Interviewer: The target is a putative bacterial HD phosphohydrolase, with this sequence: MNPTTLDEVLRTYREHGHLHYGEDVTELEHALQCAVIAEEAGEPPEVVAAALLHDYGHLCHRMGERIADEGVDARHEDIGYEKLKGLFVEEIADACRLHVAAKRYLCWKEAAYGDGLSEASQRSLRLQGGPMSEVEAEEFERERHFDLAVRVRRYDDMGKVAGMVTPGLDAFVPLLKTFISSGA

The starting minibinder is: SADAFKAGIIEEAKRRGFTPKAIKKLHRQLQLFVHFAKSVPNPSPKVQEFLARIASLHVEEVRRQQ

Computed backbone of the complex, before any changes:
């Protein structure tokens, strides 16, 4: 398998970013909104880049935008992690890997959090195992990139704003280049 | 406060005649903003204004869909 390149990542967003996964915005709109909201909130660059890329796996799995309605967990967080870990530094790839776990964690940690999830996120939550148990939550809190994952998840929840204007994908290329691993 | 900000938006939506279903959806969307606002250390006035604009976009979308 050829290593993932930044050009491939950008092309994937351009070619497949039009898909909806049960939300009012496309995957590309979602990615850009998550990044812009994090940036405007004053987050450090790694959080902005992680928010942009966290759902990359949805653009790669090719299982169709209604797969969760058919009762199948696409495991997009694992697909995104595997695609990006050879290109970007570990915290960026871990944001992909951990953002579903962060949803399950917040459902355990914050009594009202699950009620605020979109319908698509609640459906996927059920397929993903529901709220964490206390044991799972304690283990998740020990992840090296636990704080990043939780911050990214909150932007994931917010980046669903119909009508929000953002810069295009190319505006984020300089940022993404700063997180390419030295081995790439 | 973030809670007071949300309450004000909800009360104004009620005065504008939003349906009960629309109010429930708005509650859900704004609750995520409240949780976020409580998690952001020392939000500057510019950050607060940006969040208010995002909340306003949610209100308008809920209005259009009802």
């Amino acid at each position: 398998m050829n290593p993932t390149t930044l050009d491939e990542v950008l092309r994937t967003y351009r070619e497949h970013g039009h898909l909806h996964y049960g939300e009012d915005v496309t995957e590309l709109e979602h990615a850009l909104q998550c990044a812009v909201i994090a940036e405007e909130a004053g987050e450090p660059p790694e959080v902005v880049a992680a928010a942009l890329l966290h759902d990359y796996g949805h653009l790669c799995h090719r299982m169709g935008e209604r797969i969760a309605d058919e009762g199948v967990d696409a495991r997009h967080e694992d697909i995104g992690y595997e695609k990006l870990k050879g290109l970007f530094v570990e915290e960026i790839a871990d944001a992909c890997r951990l953002h579903v776990a962060a949803k399950r964690y917040l459902c355990w940690k914050e009594a009202a959090y699950g009620d605020g999830l979109s319908e698509a996120s609640q459906r996927s939550l059920r397929l993903q195992g529901g709220p964490m148990s206390e044991v799972e939550a304690e283990e998740f809190e020990r992840e090296r990139h636990f704080d990043l994952a939780v911050r990214v998840r909150r932007y994931d929840d917010m980046g669903k704003v119909a009508g929000m204007v953002t810069p295009g994908l190319d505006a984020f290329v300089p940022l993404l280049k700063t997180f390419i691993s030295s081995g790439a | 406060s973030a809670d007071a900000f949300k309450a004000g938006i909800i009360e104004e939506a009620k005065r504008r005649g939003f349906t009960p279903k629309a109010i429930k959806k708005l509650h859900r969307q704004l609750q995520l903003f409240v949780h976020f606002a409580k998690s952001v250390p020392n939000p500057s006035p510019k950050v607060q204004e940006f969040l208010a604009r995002i909340a306003s976009l949610h209100v308008e979308e809920v209005r259009r869909q009802q």

Designer: All structures and outcomes here come from computed predictions, not from measured affinities.

Interviewer: What does Phe50→Tyr, in the binder's third helix, do in the first round?

Designer: Predicted binding is unchanged. Phe50 lies against the target's Ile37, Glu40 and Met164, while tyrosine, with its added hydroxyl, keeps only Glu40. The ring's other contacts seem to be worth little. The starting design remains the parent, the best so far, on which each edit is made.

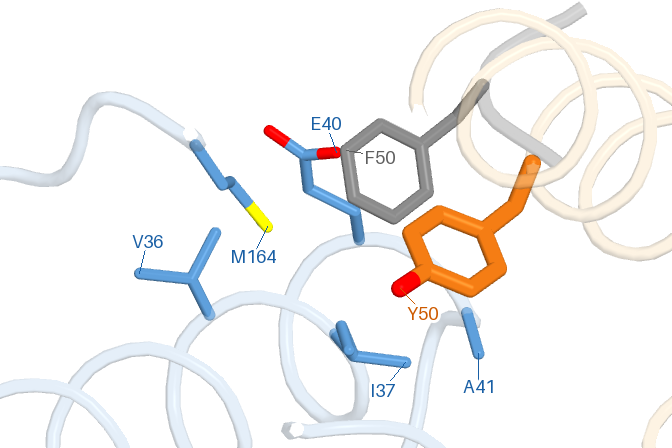
Phe50→Tyr, with the old side chain in gray, the new one in orange, and target residues including Ile37, Glu40 and Met164 in blue. These views use one predicted model apiece and draw its polar contacts as dashes; the description keeps to bonds found in a majority of the models.

Interviewer: And Val47→Ala, a turn earlier in that helix?

Designer: Predicted affinity holds level, so valine stays. It rests on the target's Ala41, whereas the smaller alanine only grazes the target's Glu40, which suggests that the valine contact contributes little.

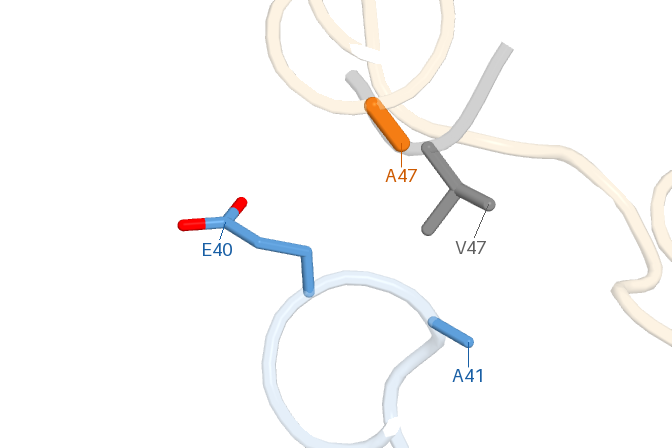
Val47→Ala beside target residues Glu40 and Ala41.

Interviewer: What about Leu57→Phe, further along?

Designer: It is a poorer predicted binder and is dropped. Leu57 sits against the target's Val161 and Met164, a hydrophobic pair in a loop. The phenylalanine variant cannot be placed reliably, so its contacts offer no explanation.

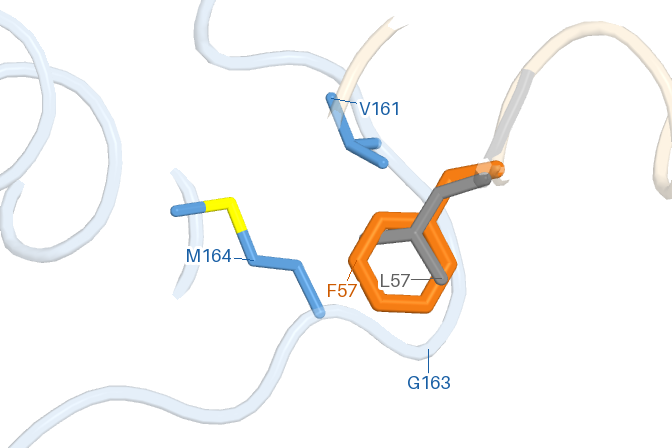
Leu57→Phe with target residues Val161, Gly163 and Met164.

Interviewer: How does Phe50→Arg fare?

Designer: Predicted binding is about the same, and the parent stands. Like tyrosine, arginine keeps only the target's Glu40, and the opposite charges bring no evident benefit. The binder's Phe36 and Ile54 now reach the target's Ile37, with Ile54 leaving Met164.

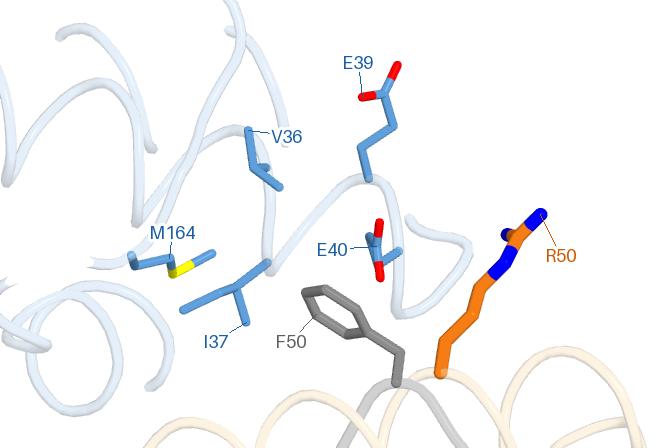
Phe50→Arg near target residues Ile37, Glu40 and Met164.

Interviewer: And Ile54→Met, also in the third helix?

Designer: There is no real change in predicted affinity, so isoleucine stays. Methionine keeps the target's Met164 and adds its Ile37 and Val161, while the binder's His35 meets the target's Tyr113. Touching more of the target does not by itself improve a design.

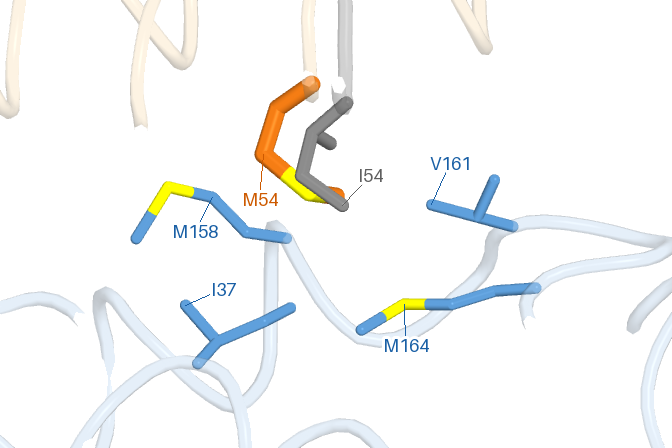
Ile54→Met among target residues Ile37, Met158, Val161 and Met164.

Interviewer: What happens with Phe50→Met?

Designer: Predicted affinity rises sharply, and this becomes the parent. Methionine keeps the target's Ile37 and Glu40 and gives up Met164. The binder's Arg53 gains a salt bridge to Glu40, its Ile54 moves from the target's Met164 to Ile37 and Met158, and its Phe33 loses Met158.

A flexible, nonpolar chain may fit this target helix better than a rigid ring, while retaining the Ile37 contact that tyrosine and arginine lose. The neighbours rearrange together, though, so no single contact can take the credit.

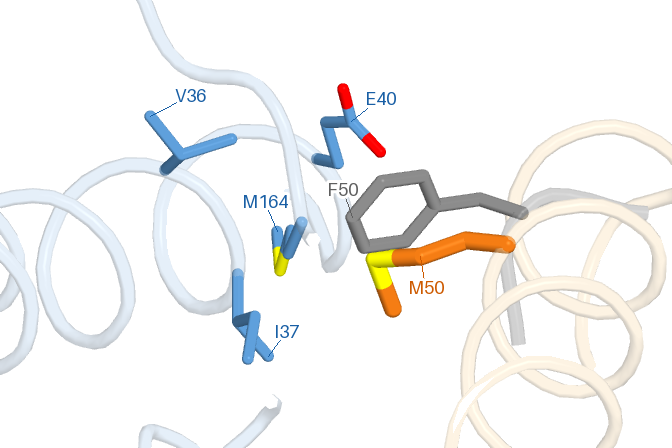
Phe50→Met with target residues Val36, Ile37, Glu40 and Met164.

Interviewer: What does Val47→Ala do on this parent?

Designer: It leaves predicted binding unchanged and is not kept. Alanine only brushes the target's Glu40 and Ala41, where valine sits firmly on Ala41. The binder's Lys46 also comes up against Glu40.

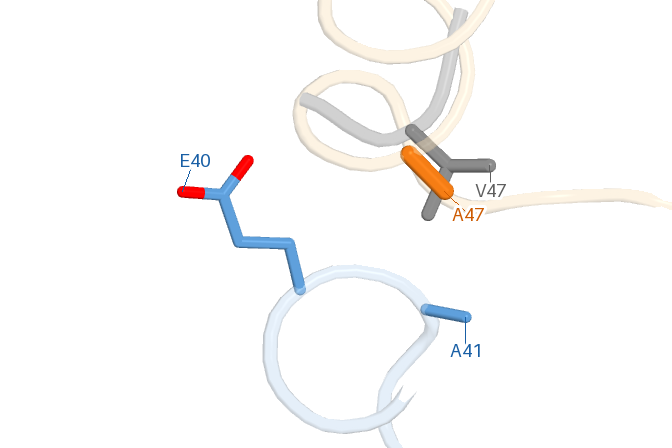
Val47→Ala next to target residues Glu40 and Ala41.

Interviewer: And Leu32→Pro, in the binder's second helix?

Designer: That edit is predicted to stabilize the complex, and it is carried forward. In the parent, leucine touches the target's Tyr113, Gly116, Leu117 and Asp157, of which proline keeps Gly116 and Asp157. The binder's Phe33, His35 and Phe36 gain the target's Met158, Ala112 and Ala41 respectively, while its Ile54 loses Met158.

Proline usually strains a helix because it lacks a backbone hydrogen-bond donor. Here its compact ring may let the neighbours settle closer to the target.

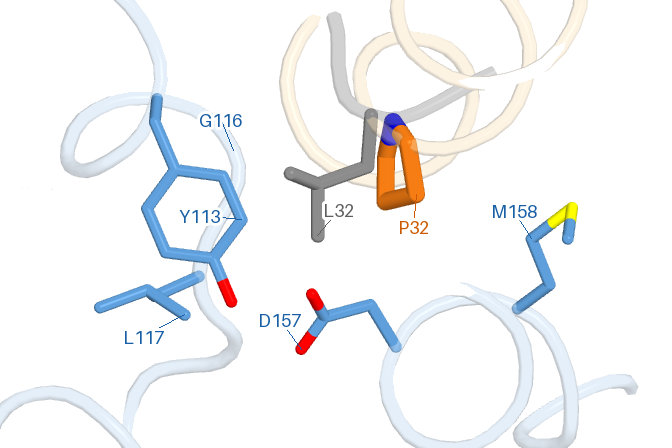
Leu32→Pro amid target residues Tyr113, Gly116, Leu117 and Asp157.

Interviewer: What about Gln29→Lys, one turn earlier?

Designer: Predicted affinity stays put, and so does the parent. Glutamine scarcely reaches the target's Asp24. Lysine forms a salt bridge with it, but the binder's Lys25 loses its own, so one bridge seems simply to replace another.

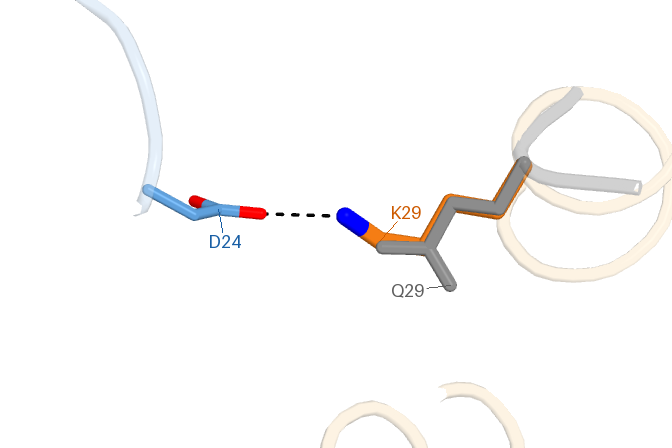
Gln29→Lys beside target residue Asp24.

Interviewer: How does a round with Val47→Ile go?

Designer: It is neither a better nor a poorer predicted binder, so valine remains. Both side chains lean on the target's Ala41, and the extra carbon finds no new partner.

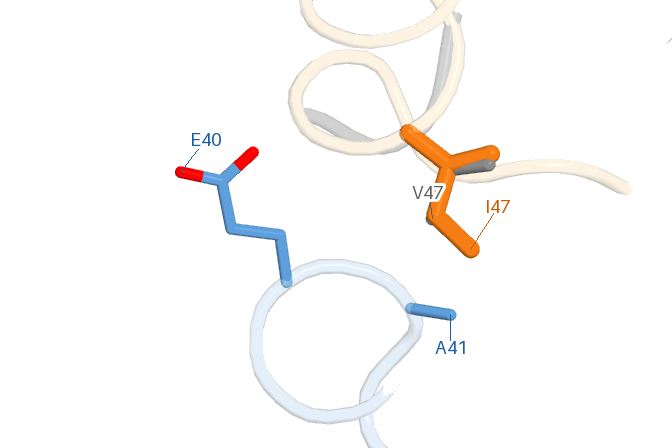
Val47→Ile with target residues Glu40 and Ala41.

Interviewer: And Lys25→Glu, a charge reversal in the second helix?

Designer: Predicted binding is unchanged, and the edit is set aside. The salt bridge to the target's Asp24 disappears, glutamate finds no lasting contact, and the binder's Arg28 loses the target's Leu117. That bridge appears dispensable, as surface charge pairs often are when water competes for them.

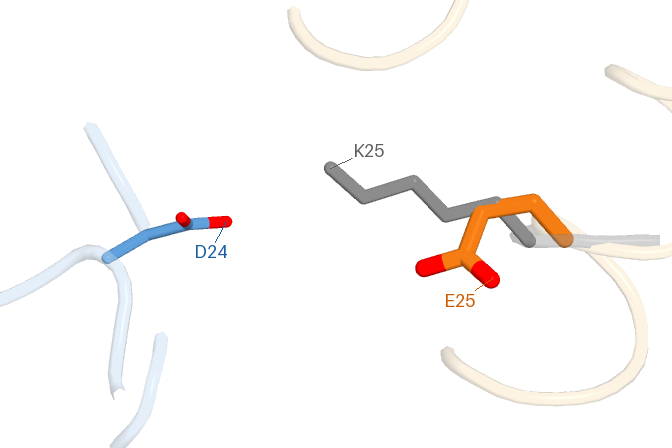
Lys25→Glu near target residue Asp24.

Interviewer: What does Leu57→Glu do?

Designer: Predicted affinity falls, so leucine stays. Glutamate still meets the target's Val161 and Met164 but loses Gly163. The likely cost is holding a charge against nonpolar side chains that cannot replace the water around it.

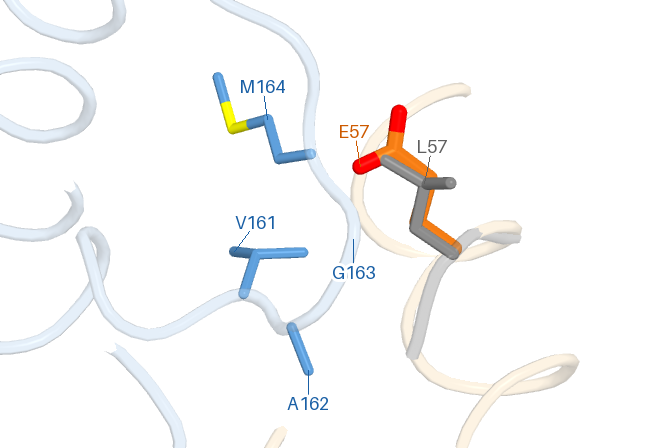
Leu57→Glu with target residues Val161, Ala162, Gly163 and Met164.

Interviewer: And Arg28→Pro, in the second helix?

Designer: Predicted binding is greatly reduced, and the parent keeps arginine. Its long chain lies along the target's Gly116 and Leu117, whereas proline only skims Asp115 and Gly116. The binder's Lys25 also loses its bridge to the target's Asp24. Since Lys25→Glu sheds both that bridge and the Leu117 contact harmlessly, weaker packing at Gly116 or a distorted helix is the likelier cause.

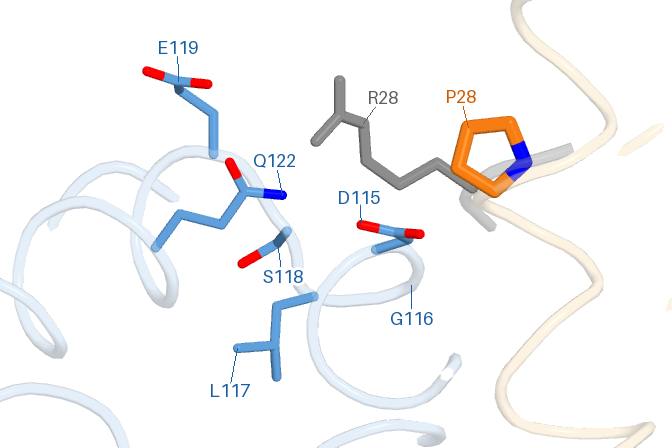
Arg28→Pro beside target residues Asp115, Gly116 and Leu117.

Interviewer: What comes of Phe33→Leu, in the same helix?

Designer: It is a better predicted binder and becomes the parent. Leucine sits on the target's Met158 just as phenylalanine does. Meanwhile the binder's His35 gains a hydrogen bond to the target's Glu110, and its Phe36 reaches the target's Arg154. The smaller hydrophobic side chain may give the helix room to make those contacts.

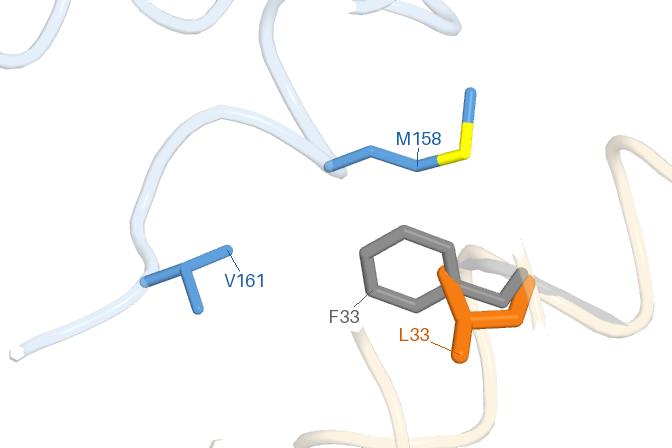
Phe33→Leu with target residues Met158 and Val161.

Interviewer: How does Leu57→Phe fare on this parent?

Designer: This time predicted affinity is level, and leucine is retained. Phenylalanine keeps the target's Val161 and Met164 and adds Gly163. The same edit reduces predicted binding in the starting design, so tolerance for the ring apparently depends on the rest of the interface.

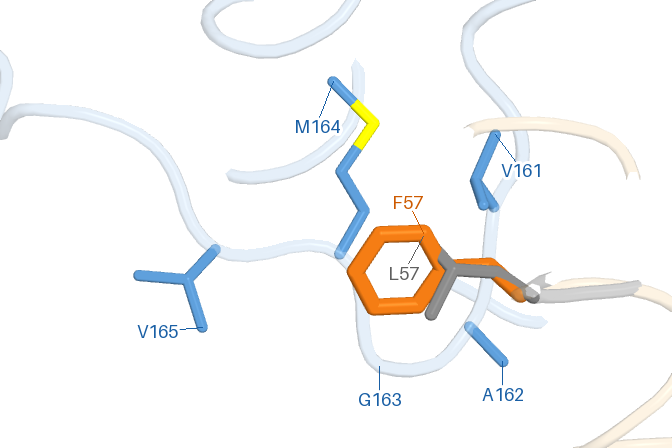
Leu57→Phe alongside target residues Val161 through Val165.

Interviewer: And Ile54→Lys?

Designer: It is predicted to destabilize the complex severely and is dropped. Isoleucine nestles against the target's Ile37 and Val161. Lysine leaves both, lying against the target's Met158 and hydrogen bonding to its backbone.

The whole binder shifts. Its Arg28 trades the target's Gly116 and Leu117 for Ala112, a backbone hydrogen bond to Ala111 and a salt bridge with Asp115, and its Gln31 loses Gly116. The new polar contacts apparently cannot repay putting a charge into a hydrophobic patch.

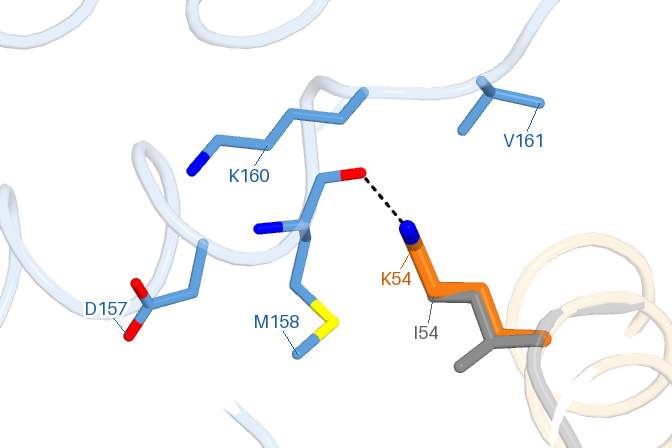
Ile54→Lys, with the old binder laid onto the new pose, near target residues Asp157, Met158, Lys160 and Val161.

Interviewer: Which design ranks highest overall?

Designer: The one carrying Phe50→Met, Leu32→Pro and Phe33→Leu. It is a far better predicted binder than the start, with a confidently modelled interface.

Its sequence is: SADAFKAGIIEEAKRRGFTPKAIKKLHRQLQPLVHFAKSVPNPSPKVQEMLARIASLHVEEVRRQQ

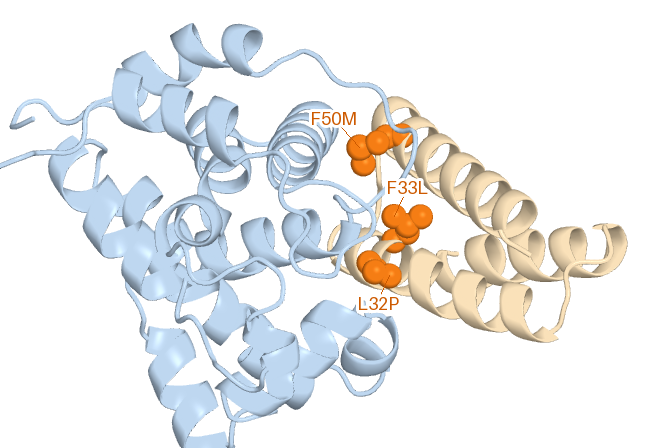
The whole final complex, with the target pale blue, the binder pale orange and the side chains that differ from the start as orange spheres.

Interviewer: So what does this target want from a binder?

Designer: The predictions favor moderately sized, nonpolar side chains on its hydrophobic surface. In the binder's third helix, that means Met50 on the target's Ile37 and Glu40, Ile54 on Ile37 and Val161, and Leu57 on Val161 and Met164, with Arg53 bridging to Glu40.

In the second helix, they favor compact Pro32 against the target's Gly116 and Asp157, Leu33 on Met158, and the long Arg28 along Gly116. The binder's His35 and Phe36 also contact the target, though no edit tests them. Binder positions 25, 29 and 47 are indifferent to the edits tried.

They disfavor charges like lysine at 54 or glutamate at 57, and proline at 28. Phenylalanine ranks below the best aliphatic choice at 33 and 50, and at most ties with leucine at 57.